Researcher: What is the starting design, and how does it sit on its target?
The target is a bacterial type I restriction modification DNA specificity domain-containing protein, possibly just one domain of it: MATPKLRFKEFEGSWLTSKIGEVFEVTSGATPLRSNKEFFKNANIPWVKTTDLNNAVITHTEEQISKIALESTSVKMLPKDTVFVAMYGGFNQIGRTGLLLNEAACNQALSAIYPNENISSFFLLSYLNHNVKEWKTFAASSRKDPNITKKDVLSFPFNYPTLKEQTKIAIVNPE
The starting design is a 64-residue minibinder: MIEELEKLTEDEFGPFFPIYLYYLYKKDGGKLDLSEEFIDKNKKKLLKSFFEFVDENKEYFKII

Backbone model:
């Protein structure tokens, strides 16, 4: 949806129309080889999986990976303010989101959307949650595959206002 | 304003509804279930709560 009808009174003008891949850098996670116990031994790096996604700020991960896993595999450390989107991992998992408050890694089922200085990551989180049903219609109806792909994430519609408006929307507290 | 809000589609709210749900989630100490399944099952009740919140704060909002 380009410009919503419900807005704060002080803002005018149309929202910009774009796609996630035009605004953000996006990467996929990875799973270190589980048979190599060094990747999971003495592990203190949070490793986000689909089941850790809560459509909010991520507060806990079930698993961690070691520094050796980070250094020796294709796993990437992702910065705070990264937003995750689940691409597969179960019947009701597709389109779940999570927002990082601290750096972490993630598995291959997630797309990681890097922060952009012109976009509030909480606005992005909220936008994706608002449009969660679009994932299932947008990707599944155009393909035989029940999951979404990184290409689907990159082409997902993203409509947004000025950063000032985003920030106000993201911190709606009339008190 | 509630009558006007009831005429809008969810797309027309923009992201205010999920942000309102996150606000409730925060006030509830993180207990509110933000899953799509829970929200869909409880949609009418949650939308009513949202419309009341917007109406109580209507001096800050417009509908175009």
């Amino acid at each position: 949806m380009a410009t919503p009808k419900l807005r704060f009174k002080e803002f005018e003008g149309s929202w910009l129309t774009s796609k996630i891949g035009e605004v953000f850098e996006v990467t996929s996670g990875a799973t270190p080889l589980r048979s190599n116990k060094e990747f999971f031994k003495n592990a203190n790096i949070p490793w986000v999986k689909t089941t850790d996604l809560n459509n909010a700020v991520i507060t806990h991960t079930e698993e961690q990976i070691s520094k050796i896993a980070l250094e020796s595999t294709s796993v990437k450390m992702l910065p705070k303010d990264t937003v995750f989107v689940a691409m597969y991992g179960g019947f009701n998992q597709i389109g779940r989101t999570g927002l990082l408050l601290n750096e972490a890694a993630c598995n291959q089922a997630l797309s990681a959307i890097y922060p952009n200085e012109n976009i509030s990551s909480f606005f992005l989180l909220s936008y994706l949650n608002h449009n969660v049903k679009e994932w299932k219609t947008f990707a599944a109806s155009s393909r035989k595959d029940p999951n979404i792909t990184k290409k689907d994430v990159l082409s997902f519609p993203f409509n947004y206002p000025t950063l000032k408006e985003q920030t106000k929307i993201a911190i709606v507290n009339p008190e | 304003m509630i009558e006007e809000l009831e005429k809008l589609t969810e797309d027309e709210f923009g992201p205010f509804f999920p942000i309102y749900l996150y606000y409730l989630y925060k006030k509830d100490g993180g207990k509110l279930d933000l899953s799509e399944e829970f929200i869909d099952k409880n949609k009418k009740k949650l939308l009513k709560s949202f419309f009341e919140f917007v109406d109580e704060n209507k001096e800050y909002f417009k509908i175009i």

Modeller: All structures and binding effects here are inferred by computation, not observed. The binder's C-terminal strand pairs with the target's Lys5 to Lys9 stretch. Its second helix lies against target Phe122, Ser126, His130 and Ile169, and its third forms salt bridges with target Lys133 and Lys136.

Researcher: What does p.Leu8Tyr do?

Modeller: It is predicted to impair binding. Either side chain in this binder loop rests on target Lys5, but binder Glu12 loses its salt bridge to Lys5 and its backbone bond to target Leu6. The bulkier ring may unsettle the loop.

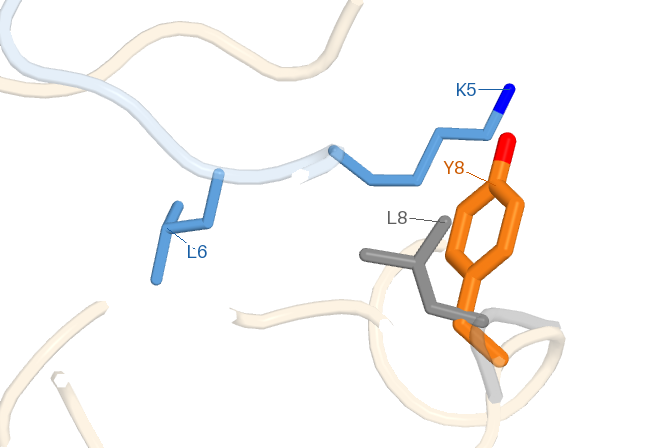
Binder p.Leu8Tyr beside target Lys5 and Leu6, with the old side chain gray, the new one orange and target residues blue. The close-ups each come from a single predicted structure, whose polar contacts are dashed; the discussion ignores those that don't recur across predictions.

Researcher: And p.Tyr60His, in the third helix?

Modeller: Computed binding hardly moves. Histidine keeps the backbone pairing with target Lys9, hydrogen-bonds to Pro174's backbone and touches Glu175, without evident benefit.

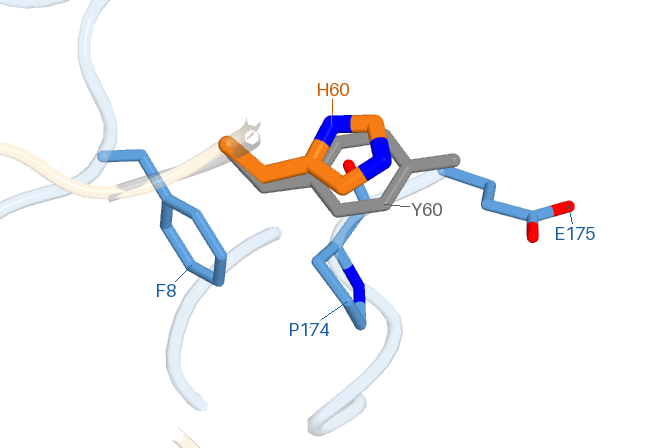
Binder p.Tyr60His with target Phe8, Pro174 and Glu175.

Researcher: What about its neighbour, p.Glu59Tyr?

Modeller: No real change is predicted. This position bonds to target Lys9 through its backbone, which tyrosine does equally well.

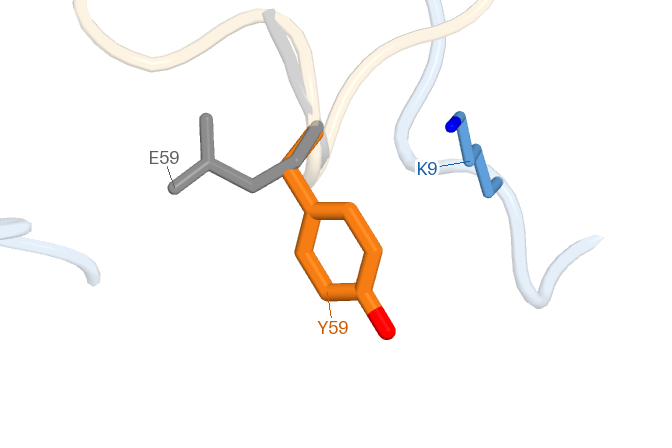
Binder p.Glu59Tyr with target Lys9.

Researcher: How does p.Phe16Val fare?

Modeller: It brings a large predicted loss. Phenylalanine reaches from the second helix to target Leu6, Arg7, Phe8 and Ile169, whereas valine reaches only Leu6. That probably leaves a largely hydrophobic pocket underfilled.

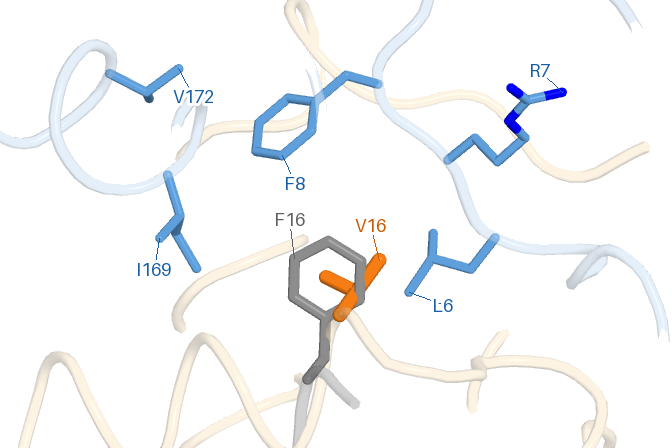
Binder p.Phe16Val with target Leu6, Arg7, Phe8 and Ile169.

Researcher: Further along that helix, p.Ile19Gln?

Modeller: Computed binding stays level. Glutamine gives up isoleucine's contact with target Phe122, but hydrogen-bonds to Ser126, stays against Ile169 and reaches Ala170 and Val172. The exchanges may cancel out.

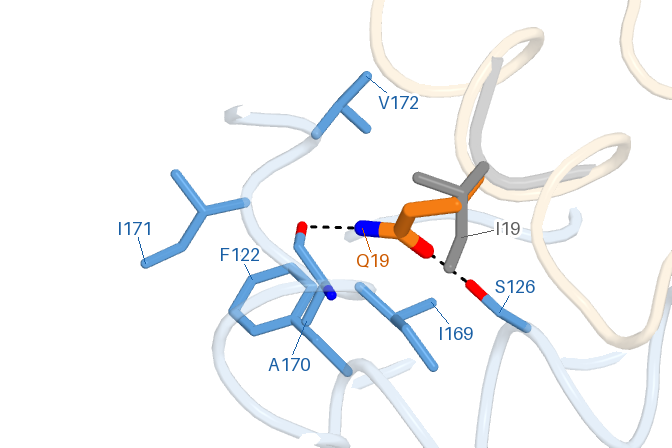
Binder p.Ile19Gln with target Phe122, Ser126, Ile169 and Val172.

Researcher: What happens with p.Leu34Ala?

Modeller: It is expected to hurt badly. The backbone hydrogen bond to target Asn55 disappears, and alanine only grazes that residue. Since alanine has the same backbone, leucine's side chain may be what holds this binder loop in position.

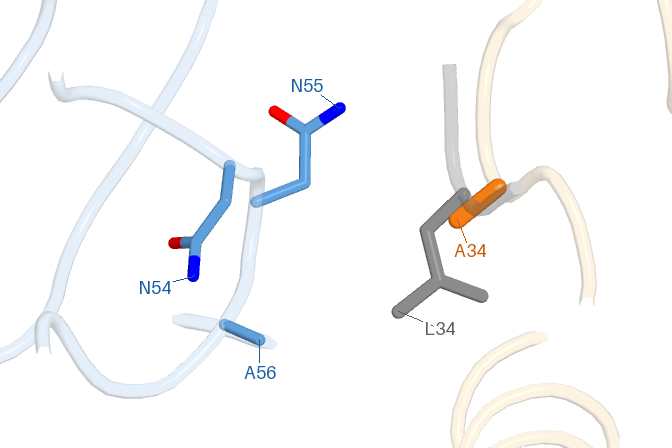
Binder p.Leu34Ala with target Asn54, Asn55 and Ala56.

Researcher: And p.Ile63Ser, in the strand?

Modeller: Computed binding goes down sharply, and the binder cannot be placed reliably. Isoleucine only brushes target Lys5 and Leu6, so direct contacts don't explain this. Its branched, hydrophobic side chain may support the strand or the binder's fold.

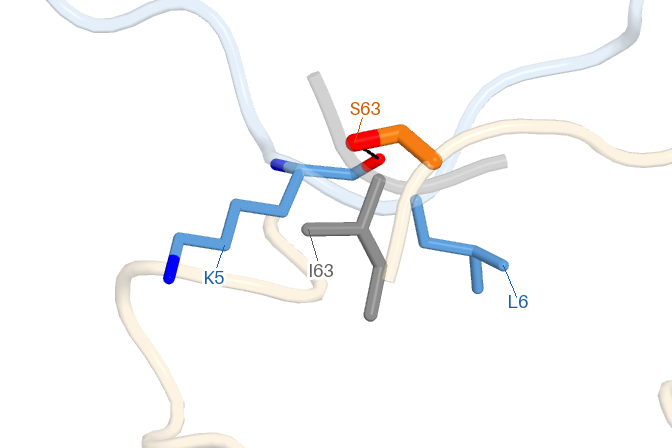
Binder p.Ile63Ser with target Lys5 and Leu6.

Researcher: What about the charge reversal p.Glu36Arg?

Modeller: It is expected neither to help nor to hurt. This third-helix position loses its salt bridges to target Lys133 and Lys136, but arginine stays against Val132 and bonds to the backbones of Phe91 and Ile94, perhaps compensating.

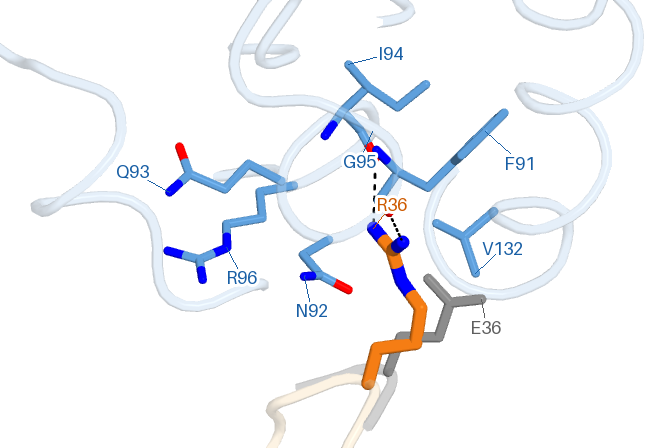
Binder p.Glu36Arg with target Phe91, Ile94 and Val132.

Researcher: At the C-terminus, p.Ile64Gln?

Modeller: That is a predicted gain, and the variant becomes the running best. Glutamine retains the backbone pairing with target Lys5, lies against that residue and adds a hydrogen bond to Pro4's backbone, plausibly securing the strand's end. Elsewhere, binder Tyr25 bonds to target Asn54, and binder Phe50 meets target Leu6.

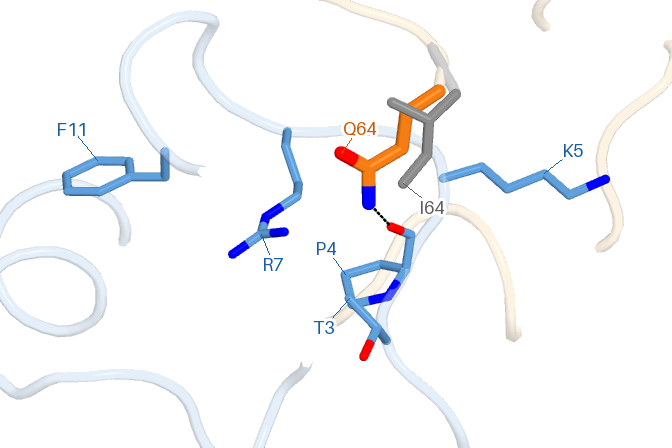
Binder p.Ile64Gln with target Pro4 and Lys5.

Researcher: On that background, p.Glu12Lys + p.Leu34Ile + p.Val54Lys?

Modeller: Together they are predicted to impair binding severely, leaving no dependable arrangement of the complex. The first puts a positive charge near target Lys5, the second reshapes the loop residue at Asn55, and the third replaces a hydrophobic contact to Leu6 with a charged side chain. Any could contribute.

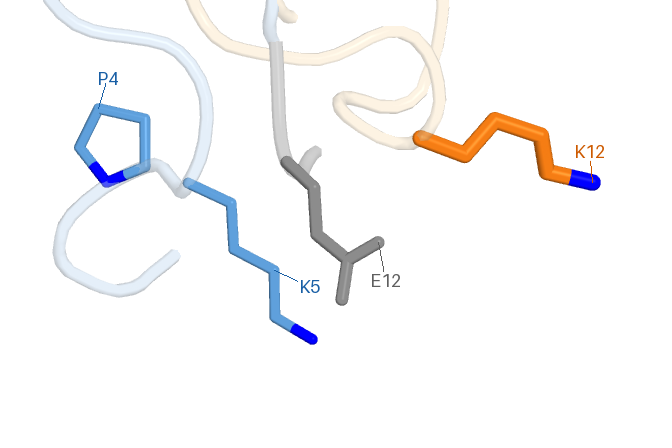
Binder p.Glu12Lys with target Pro4 and Lys5, the variant laid onto the earlier design's pose.

Researcher: What does p.Tyr60Val give?

Modeller: Essentially unchanged computed binding. Like tyrosine in the running best, valine contacts target Phe8 and Pro174 and pairs with Lys9's backbone; it also touches Glu175. A ring seems unnecessary here.

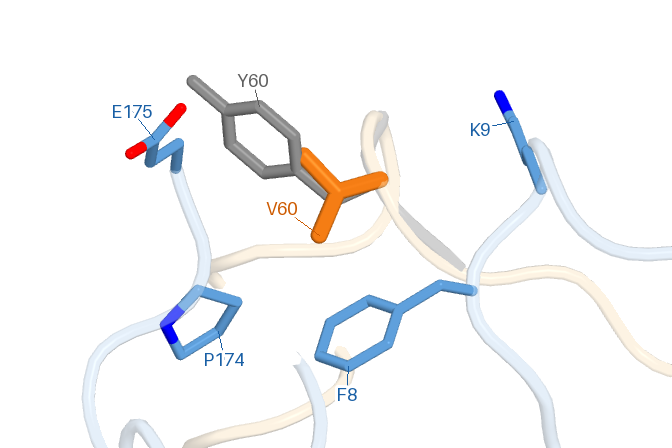
Binder p.Tyr60Val with target Phe8, Lys9, Pro174 and Glu175.

Researcher: And p.Asp11Arg + p.Phe16Ile + p.Ile63Met?

Modeller: The predicted loss is large. Binder positions 11 and 63 have little target contact before or after, while Ile16 keeps only target Leu6, letting go of Arg7, Phe8 and Ile169. The resemblance to valine makes position 16 a suspect, though this variant cannot separate the mutations.

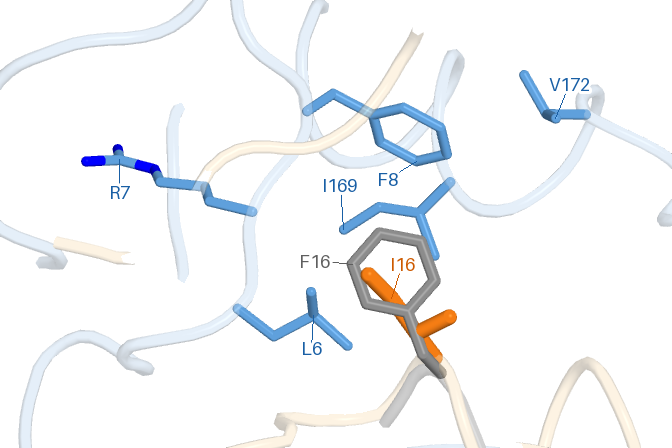
Binder p.Phe16Ile with target Leu6, Arg7, Phe8 and Ile169.

Researcher: How about p.Glu59Lys?

Modeller: Predicted binding is about the same. The backbone bond to target Lys9 survives the charge reversal, again suggesting that this side chain matters little. Binder Tyr25 loses its bond to target Asn54 at no apparent cost.

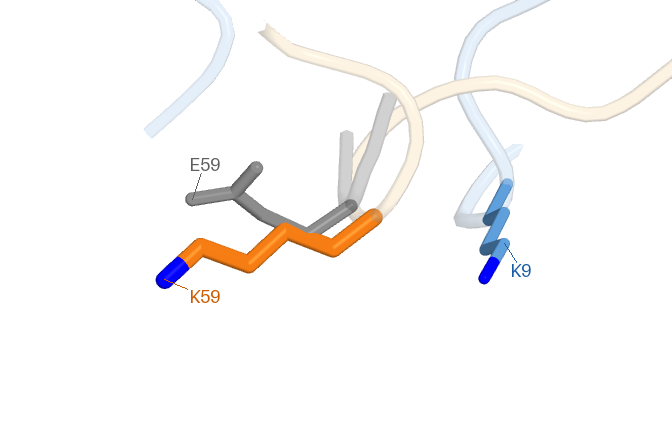
Binder p.Glu59Lys with target Lys9.

Researcher: What does p.Glu12Val do?

Modeller: Computed binding goes down steeply. Valine preserves this loop's backbone bonds to target Lys5 and Leu6, but cannot form the salt bridge to Lys5. Binder Leu5 and Leu8 also lose their target contacts, so the acid probably anchors the surrounding segment.

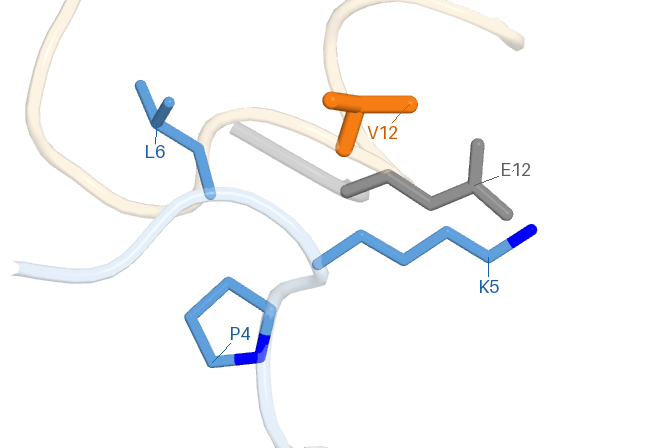
Binder p.Glu12Val with target Pro4, Lys5 and Leu6.

Researcher: And p.Phe16Tyr + p.Tyr25Trp + p.Phe61Tyr?

Modeller: This combination is predicted to improve binding, and all three mutations join Gln64 in the running best. Tyr16 keeps phenylalanine's pocket contacts and adds a hydrogen bond to target Phe8's backbone. Trp25, in the second helix, gives up the bond to target Asn54 but spreads from Ala56 onto Val57 and Thr59. Tyr61, in the strand, still rests on target Leu6 and Phe8. The new bond and broader packing could both help, but neither is isolated.

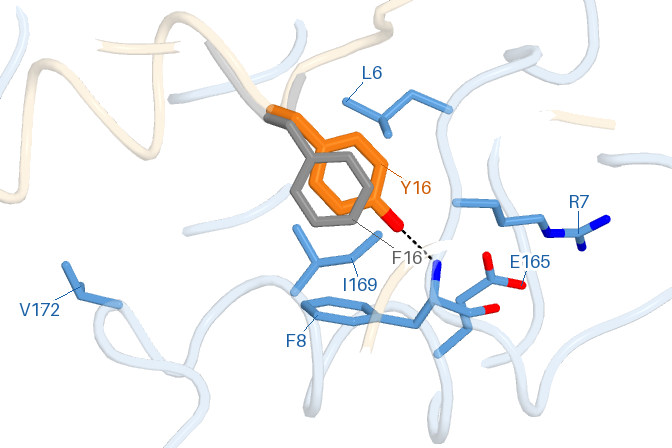
Binder p.Phe16Tyr with target Leu6, Arg7, Phe8 and Ile169.

Researcher: What about p.Pro18Asp, in the second helix?

Modeller: There is no clear predicted gain or loss. Aspartate sits against target Asn129 and His130 as proline does, and adds hydrogen bonds to His130. The cost of taking a charge out of water may offset them.

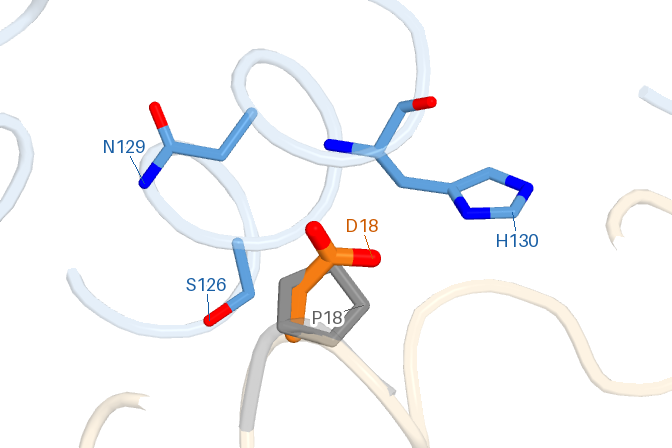
Binder p.Pro18Asp with target Ser126, Asn129 and His130.

Researcher: And p.Leu5Ala + p.Ile19Val + p.Glu59Met?

Modeller: They are expected to hurt greatly, and no trustworthy binding position emerges. In the running best, first-helix Leu5 lies against target Leu6, Ile19 meets target Phe122, Ser126 and Ile169, and Glu59 scarcely contacts Lys9. Positions 19 and 59 tolerate other mutations, which hints at Leu5 without establishing it.

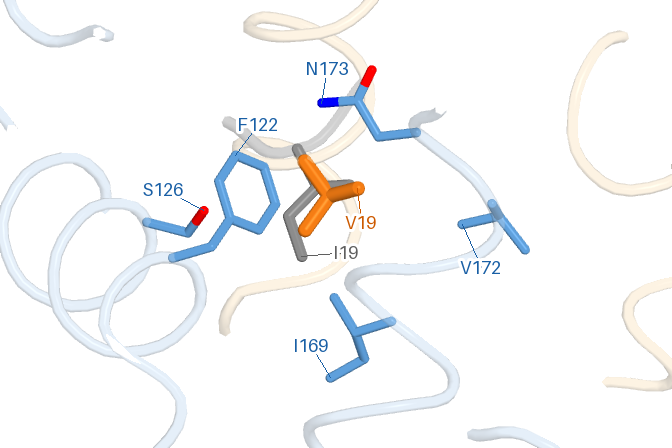
Binder p.Ile19Val with target Phe122, Ser126 and Ile169.

Researcher: What does p.Ile19Ala do?

Modeller: Computed binding goes up, making this the running best. Alanine loses target Phe122 and Ser126 and retains only Ile169, yet its neighbours gain: binder Asp11 bonds to target His130, binder Phe13 meets target Leu6, and binder Pro15 reaches target Tyr127. A very small side chain may let the helix and preceding loop settle better.

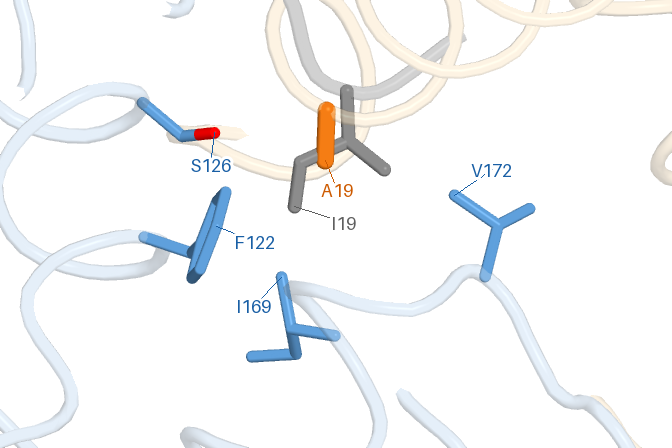
Binder p.Ile19Ala with target Phe122, Ser126, Ile169 and Val172.

Researcher: Which design is best overall?

Modeller: The one carrying p.Phe16Tyr + p.Ile19Ala + p.Tyr25Trp + p.Phe61Tyr + p.Ile64Gln. It shows a large predicted gain over the start, with a confidently modelled interface.
Its sequence is: MIEELEKLTEDEFGPYFPAYLYYLWKKDGGKLDLSEEFIDKNKKKLLKSFFEFVDENKEYYKIQ

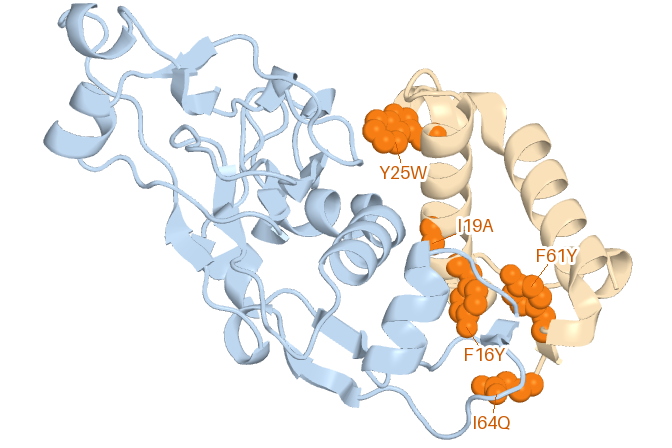
The whole final complex, with the target pale blue, the binder pale orange and side chains that differ from the start as orange spheres.

Researcher: So what does this target want from a binder?

Modeller: The predictions favor a strand paired along target Lys5 to Lys9, ending in a hydrogen-bonding glutamine at binder position 64. They favor an aromatic ring at binder 16 against target Arg7, Phe8 and Ile169, an acid at binder 12 facing target Lys5, and a tiny side chain at binder 19. Trp25 and Tyr61 are supported only together with Tyr16. Leu34 and Ile63 are worth keeping, perhaps as structural supports, while binder positions 18, 36, 59 and 60 accept the substitutions tried.

The predictions argue against short branched side chains at binder 16, removing the acid at 12, tyrosine at 8, alanine at 34 and serine at 63. Extra hydrogen bonds alone do not guarantee a predicted gain.